Reading a minibinder's interface with MSS4

The surface that this minibinder covers on the guanine nucleotide exchange factor MSS4 is made mostly of loops, bordered by a short helix and parts of strands. It mixes hydrophobic side chains with exposed backbone and charged groups, many of them acidic. All structures and outcomes here are computed, and none has been measured in an experiment.

Target sequence: MTEESTIDVKINFNHLITEEKNKHTVYCTKCPSKILPSTMGKYLSIEFNLPHMSQKKNCEAVECELLTDYWMVPDMYMFDNIGFSKTVESGIKYLICADCEIGPIGWYDDNTKQSYVALSRVKHAEDS

Starting binder, 85 residues: MKKIIEEIKKLLEEIAKDPEVKKIIEKDPKNYGEIFTVSAEELIELYKNDLEFKKKMHELQVKIEEDPLIKLYWKLLRLVRKAAQ

Backbone model:
């Protein structure tokens, strides 16, 4: 009898959230780029498949990771620094670091004009 | 602040002198003309004090897909935002 064991490791992001917003400044994981100031993102739990992070072949990676934890950013001017892929489908662009181009770190919906930064793909730290 | 303004001036000069970028800008003077025809100081002032201008600059950040303008524009916007803080 084959035992099917699925151990879900839930990443707890609660320490990063205060009053539904990002407690800390959001940074790129690869370079010092400041992406989003504290309090500018609203935490949102929503499922979205993001391609794995890579710089090698571009953001056209076939394999995706289902992520559920995002900073929703309603206006572009709330970012300190952000870049965009070309449109990938149906008004969707991927968010990338504007300085080092690593991504996808999130996604952008051109229909709603809202951006979603994946908590697991960025660094959270206090401003110096 | 003076250092950031000088960086913006250099970048605007780089944009104005690049023939490939010039072609891109000339294709859409309505969107780019208000941005690339003013001084660095005026650009910072507009970004700081004119909400519609600020929104337009950020909308263009999403719209621009033409190399080599993309990277130059993203850098320009980041510097202007920093100078306006």
């Amino acid at each position: 009898m084959t035992e099917e064991s699925t151990i879900d490791v839930k990443i707890n992001f609660n320490h990063l959230i205060t009053e539904e917003k990002n407690k800390h400044t959001v940074y790129c994981t690869k370079c010092p780029s400041k992406i989003l100031p504290s309090t500018m993102g609203k935490y949102l739990s929503i499922e979205f498949n993001l391609p794995h992070m890579s710089q090698k072949k571009n953001c056209e990676a076939v394999e995706c990771e289902l992520l559920t934890d995002y900073w929703m950013v309603p206006d572009m001017y709330m970012f300190d620094n952000i870049g965009f892929s070309k449109t990938v489908e149906s008004g969707i662009k991927y968010l990338i670091c504007a300085d080092c181009e690593i991504g996808p770190i999130g996604w952008y919906d051109d229909n709603t004009k809202q951006s979603y930064v994946a908590l697991s793909r960025v660094k959270h730290a206090e401003d110096s | 602040m003076k250092k950031i303004i000088e960086e913006i001036k250099k970048l605007l000069e780089e944009i104005a002198k690049d023939p490939e970028v010039k072609k891109i800008i000339e294709k859409d003077p309505k969107n780019y003309g208000e941005i690339f025809t003013v001084s660095a100081e005026e650009l910072i002032e507009l970004y700081k004090n004119d909400l519609e201008f600020k929104k337009k600059m950020h909308e263009l950040q999403v719209k621009i897909e033409e190399d080599p303008l993309i990277k130059l524009y993203w850098k320009l916007l980041r510097l202007v935002r920093k100078a306006a803080q």

The binder meets this surface with helices 5 and 6 and the loop between them. Each variant is made from the best design so far and compared with it, and its substitutions carry forward only if it comes out ahead.

What happens with E65W+K71A+R78L, in the binder's connecting loop and helix 6?

Prediction: The variant comes out far behind. The original residues form salt bridges with the target's Lys93, Glu101 and Asp99, respectively, which uncharged replacements cannot make. That is a plausible cause, but the variant cannot be placed reliably on the target, so its contacts are unknown.

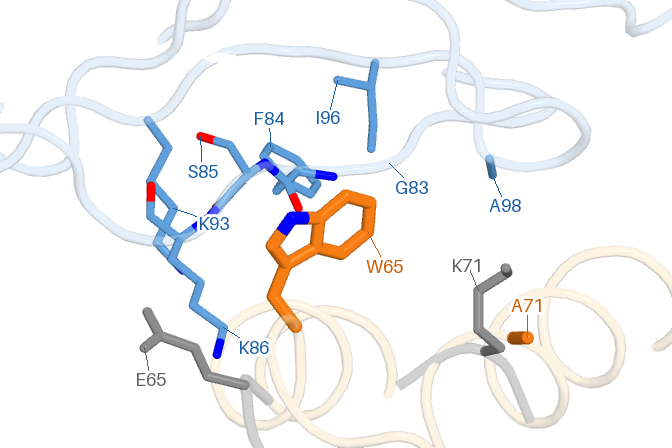
E65W and K71A laid onto the earlier design's pose near target Phe84, Lys86 and Lys93, with old side chains gray, new ones orange and target residues blue. Throughout, dashed lines are the polar contacts of just the one model drawn; the text follows the consensus of the predictions, so the two can differ.

Does R81K, exchanging one positive side chain for another in helix 6, matter?

Prediction: Modelled binding is about the same, and Arg81 stays. Lysine keeps the hydrogen bonds to the target backbone at Tyr77 and Phe79 but drops the salt bridge to Asp80, which seems dispensable in this design.

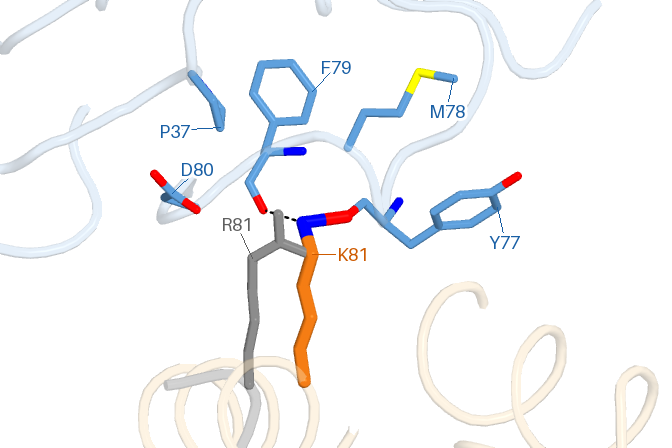
R81K beside target Tyr77, Phe79 and Asp80.

How does V62T, adding a hydroxyl to helix 5, fare?

Prediction: It is predicted to strengthen binding and is kept. Threonine has valine's branched shape and nestles among the same target residues, Met76, Phe84, Lys93 and Tyr108. A hydroxyl may suit this partly polar spot, and binder Leu51 now reaches target Tyr77. Some hydrogen bonding disappears, however, so the contacts do not clearly explain the gain.

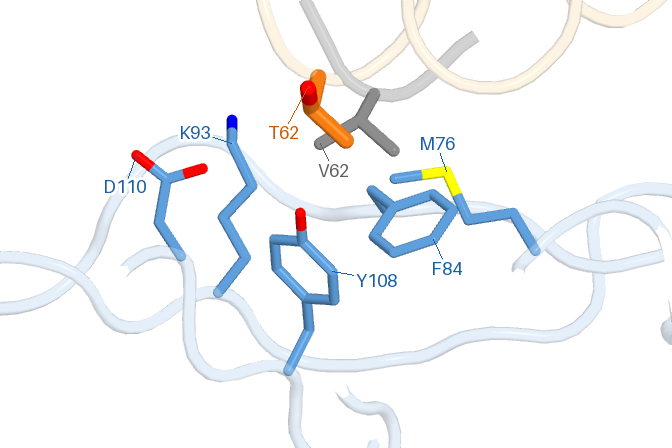
V62T among target Met76, Phe84, Lys93 and Tyr108.

What about Q61M, at the neighboring position?

Prediction: This variant underperforms in silico. Glutamine lies against the target's Met76 and Phe84, whereas methionine touches only Phe84. It also lacks an amide for bonding to the nearby target backbone, so the extra hydrophobicity appears to buy nothing.

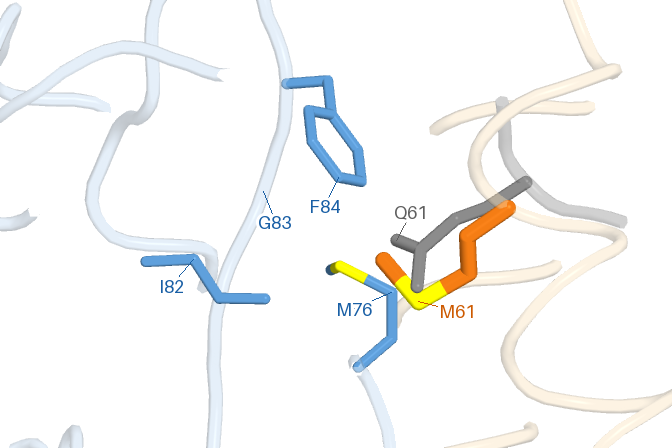
Q61M near target Met76, Ile82 and Phe84.

What does a smaller aromatic ring in helix 6, W74F, do?

Prediction: The variant is predicted to bind more weakly. Tryptophan spreads across the target's Gly83, Phe84, Ile96 and Ala98, while phenylalanine reaches only Gly83 and Ala98. Glycine leaves room at a surface, and the broad indole ring probably fills that room better.

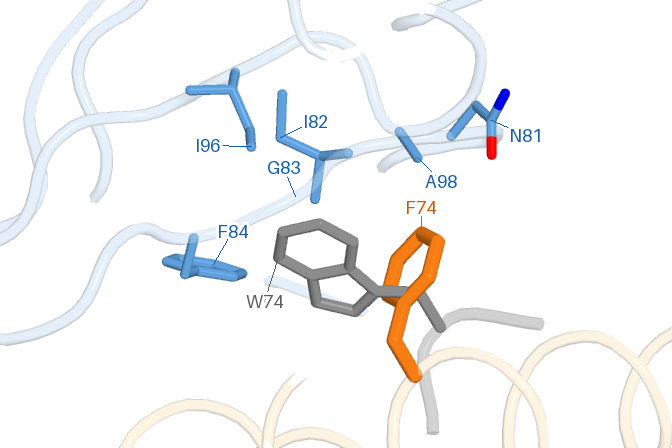
W74F with target Gly83, Phe84, Ile96 and Ala98.

Where does H58Y+D67E+R81M, spanning both helices, land?

Prediction: It comes out ahead, and all three substitutions carry forward. Binder Tyr58 rests against target Met76 and Tyr77, as histidine did. The longer Glu67 forms a salt bridge with target Lys86, which aspartate only grazed. Met81 gives up arginine's bonds to the target backbone. The new salt bridge may help offset that loss, but no single substitution can be credited.

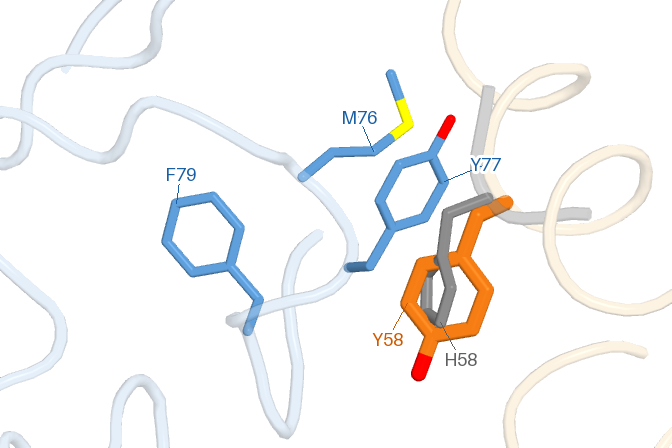
H58Y beside target Met76, Tyr77 and Phe79.

What follows from K30E+P68K+M81R, in helices 3 and 6?

Prediction: The variant is predicted to bind far more tightly and becomes the best design so far. Binder positions 30 and 68 make no lasting contact with the target before or after. The restored Arg81 takes a new role, hydrogen bonding to target Asn81 and pairing with Asp99, while binder Lys54 gains a bond to the backbone of target Tyr77. These contacts offer an explanation, though indirect effects of the other substitutions remain possible.

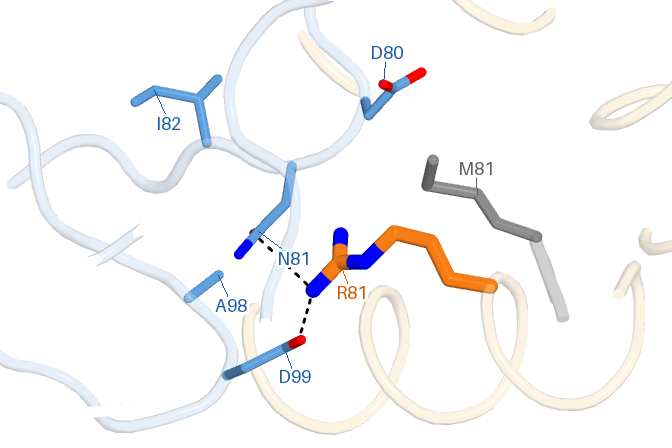
M81R near target Asp80, Asn81 and Asp99.

How does L51K+Y58H+R81K, altering both interface helices, compare?

Prediction: It underperforms by a wide margin in silico. Lys51 loses leucine's contact with target Tyr77. His58 lacks the reach to target Phe79 and the Asp80 backbone that tyrosine now has. Lys81 leaves the target's Asn81 and Asp99 for nearby backbone. Binder Lys54 also loses its backbone bonds, suggesting that the disturbance spreads beyond the edited sites.

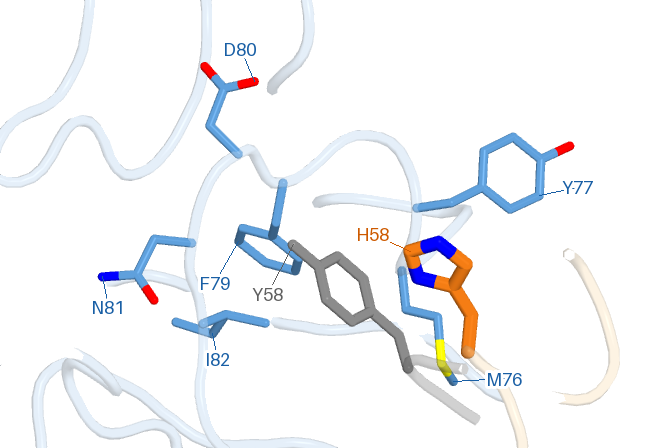
Y58H with target Met76, Tyr77, Phe79 and Asp80.

Does removing a charge from helix 5 with K55M change anything?

Prediction: The two designs come out about level, so Lys55 remains. Methionine loses the salt bridge to target Asp75 but still leans on Tyr77. Exposed salt bridges compete with water, which may be why this one counts for little.

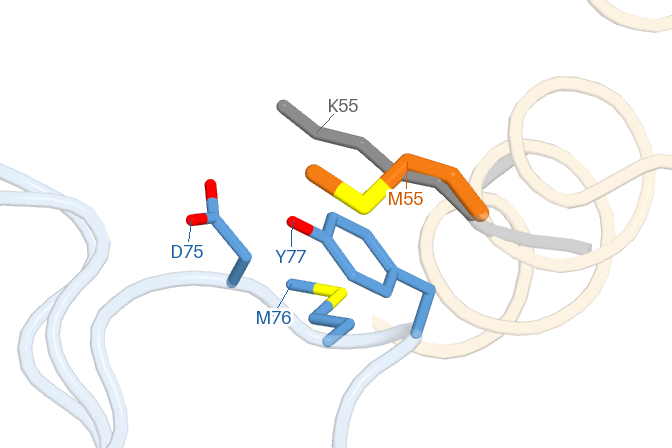
K55M beside target Asp75 and Tyr77.

What is the effect of Y58H+I64V+R81K, which includes a loop substitution?

Prediction: It is expected to weaken binding. Binder position 64 only brushes target Lys93 with either side chain. His58 again misses the backbone of target Asp80, and Lys81 pairs with target Asp80 instead of Asp99. Binder Lys54 loses its backbone bonds too, so the helix substitutions look the likelier cause.

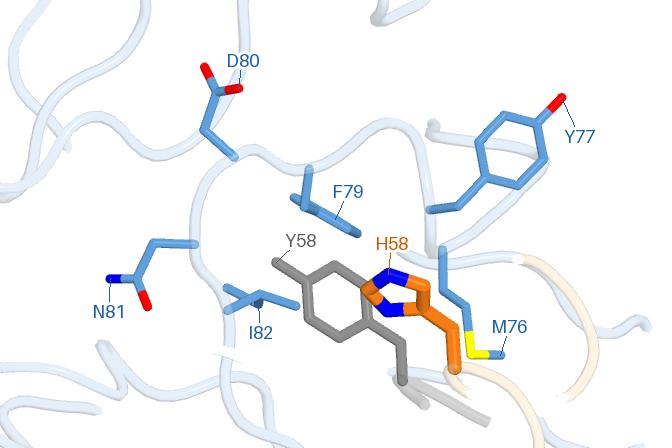
Y58H near target Met76, Phe79 and Asp80.

How do the ring changes of L51F+Y58L+W74S, in helices 5 and 6, play out?

Prediction: The variant comes out behind. Phe51 keeps contact with target Tyr77, but Leu58 has no hydroxyl to offer the backbone of target Asp80. Little Ser74 scarcely reaches target Ala98, vacating the patch that tryptophan covered. Either loss could contribute.

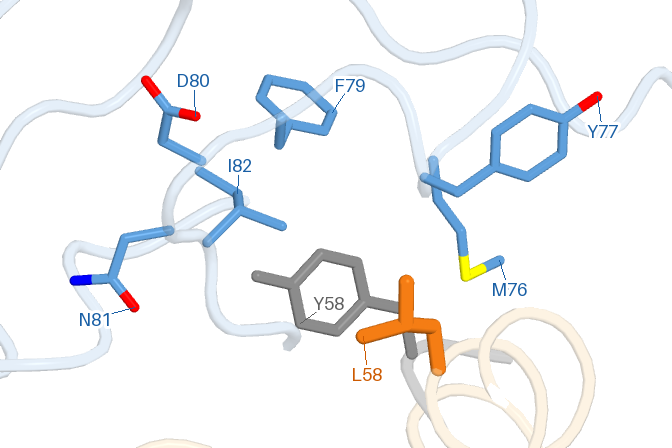
Y58L among target Met76, Tyr77, Phe79 and Asp80.

And K54M, another lysine-to-methionine exchange in helix 5?

Prediction: Computed binding is far weaker. Methionine still touches target Tyr77 but cannot donate lysine's hydrogen bonds to the backbone of Tyr77 and Phe79. Carbonyls near the end of a helix suit a positive amine, so Lys54 probably acts as an anchor. Consistent with that, binder Lys55, Tyr58 and Gln61 also lose contacts.

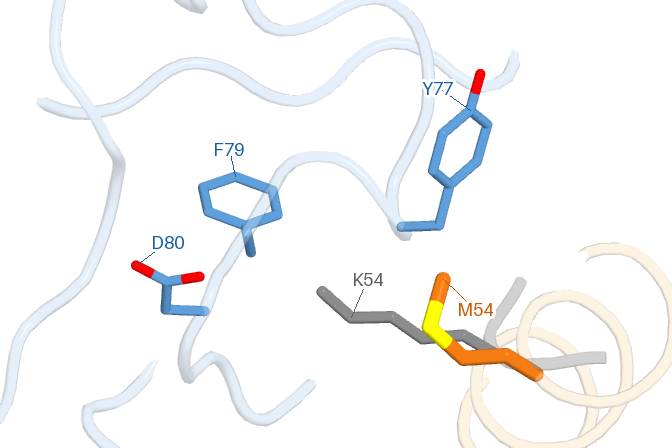
K54M beside target Tyr77, Phe79 and Asp80.

What comes of Q61L+L77M+R78K, spread over both helices?

Prediction: It falls far behind the best design so far. Leu61 stays against target Phe84 but cannot make glutamine's bonds to the backbone of Ile82 and Phe84. Lys78 turns to target Asn81, abandoning arginine's bonds to the backbone of Ala98 and Asp99. Binder position 77 loses only a faint touch on target Ile82, so lost backbone bonding seems the more likely problem.

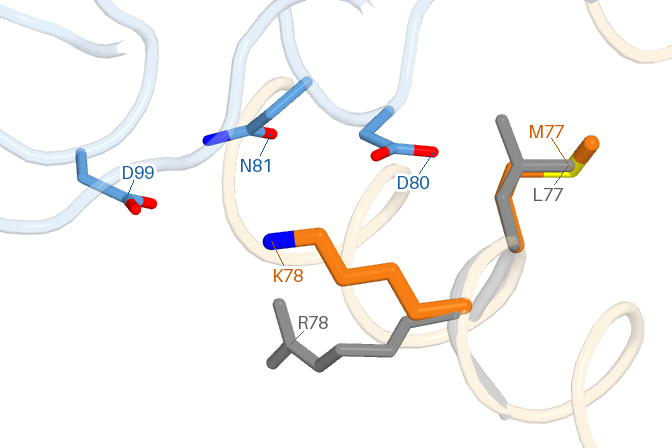
R78K and L77M, with the old binder laid onto the new pose, near target Asp80, Asn81 and Asp99.

How does R78W, placing a large ring in helix 6, perform?

Prediction: It is predicted to weaken binding. Tryptophan still lies against target Asp99, but arginine's bonds to the backbone there and at Ala98 are gone, as are those made by binder Tyr58 and Gln61. This acidic loop appears to prefer arginine's forked, positive tip.

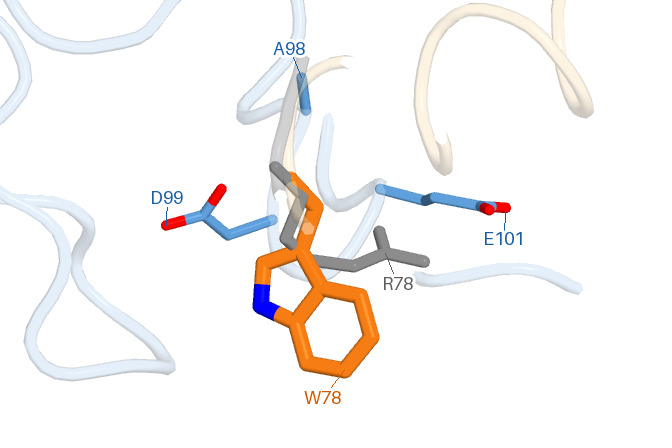
R78W with target Ala98, Asp99 and Glu101.

What does L51N+Q61A+W74F, in helices 5 and 6, bring?

Prediction: The variant underperforms heavily in silico. Asn51 hardly meets target Tyr77, and Ala61 loses the bonds to the target backbone at Ile82 and Phe84. Phe74 sits over target Ile82, Gly83 and Phe84 but gives up Ile96, Ala98, Glu101 and tryptophan's bond to the Phe84 backbone. The losses probably add up.

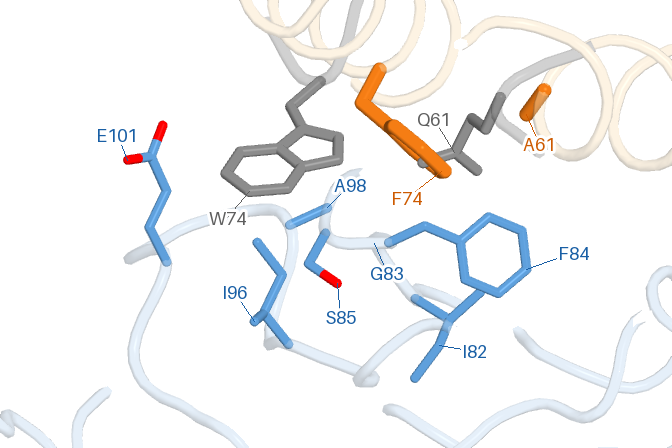
W74F and Q61A near target Ile82, Gly83, Phe84 and Ile96.

How do the shorter side chains of Y58H+E67D+R81K fare on these helices?

Prediction: The variant is predicted to bind much more weakly. Asp67 retains the salt bridge to target Lys86. His58 loses target Phe79 and Asp80, Lys81 leaves target Asn81 and Asp99, and binder Lys54 again releases the backbone. This pattern recurs whenever Y58H and R81K occur together, although their shares cannot be separated.

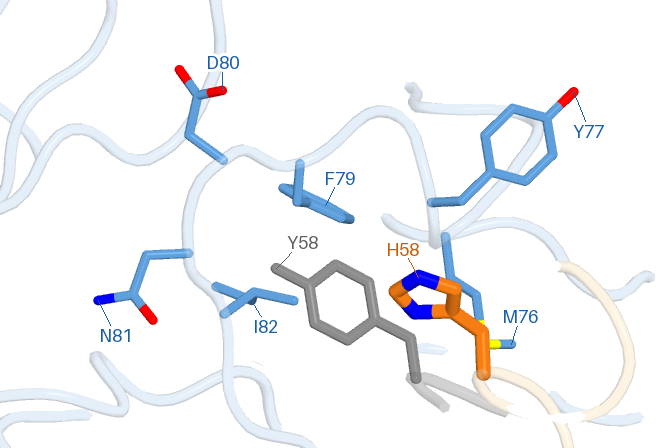
Y58H alongside target Tyr77, Phe79 and Asp80.

The best design overall comes from the K30E+P68K+M81R variant and differs from the start by K30E+H58Y+V62T+D67E+P68K. It comes out far ahead of the start in the prediction, with a confidently modelled interface.

Final sequence: MKKIIEEIKKLLEEIAKDPEVKKIIEKDPENYGEIFTVSAEELIELYKNDLEFKKKMYELQTKIEEEKLIKLYWKLLRLVRKAAQ

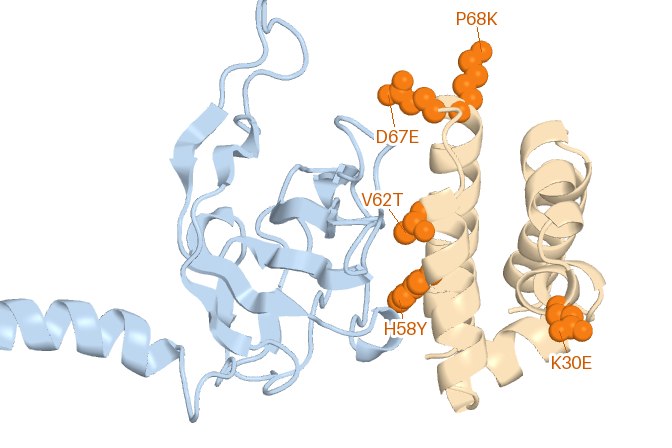
The whole final complex, with the target pale blue, the binder pale orange and side chains that differ from the start as orange spheres.

The predictions favor a binder that covers the hydrophobic patch of MSS4 while hydrogen bonding to its exposed backbone. On helix 5, that means lysine at 54 for the backbone of target Tyr77 and Phe79, glutamine at 61 for that of Ile82 and Phe84, and threonine at 62 against target Met76 and Tyr108. On helix 6, they favor tryptophan at 74 over target Gly83 and Ile96, and arginine at 78 beside target Asp99.

Binder Leu51, Tyr58 and Arg81 also appear favored, as do Glu65, Glu67 and Lys71 opposite complementary target charges, though that evidence comes from combined substitutions. Binder position 55 tolerates methionine. The predictions argue against shrinking Trp74, combining His58 with Lys81, or replacing the polar side chains at binder positions 54, 61 and 78 with hydrophobic ones.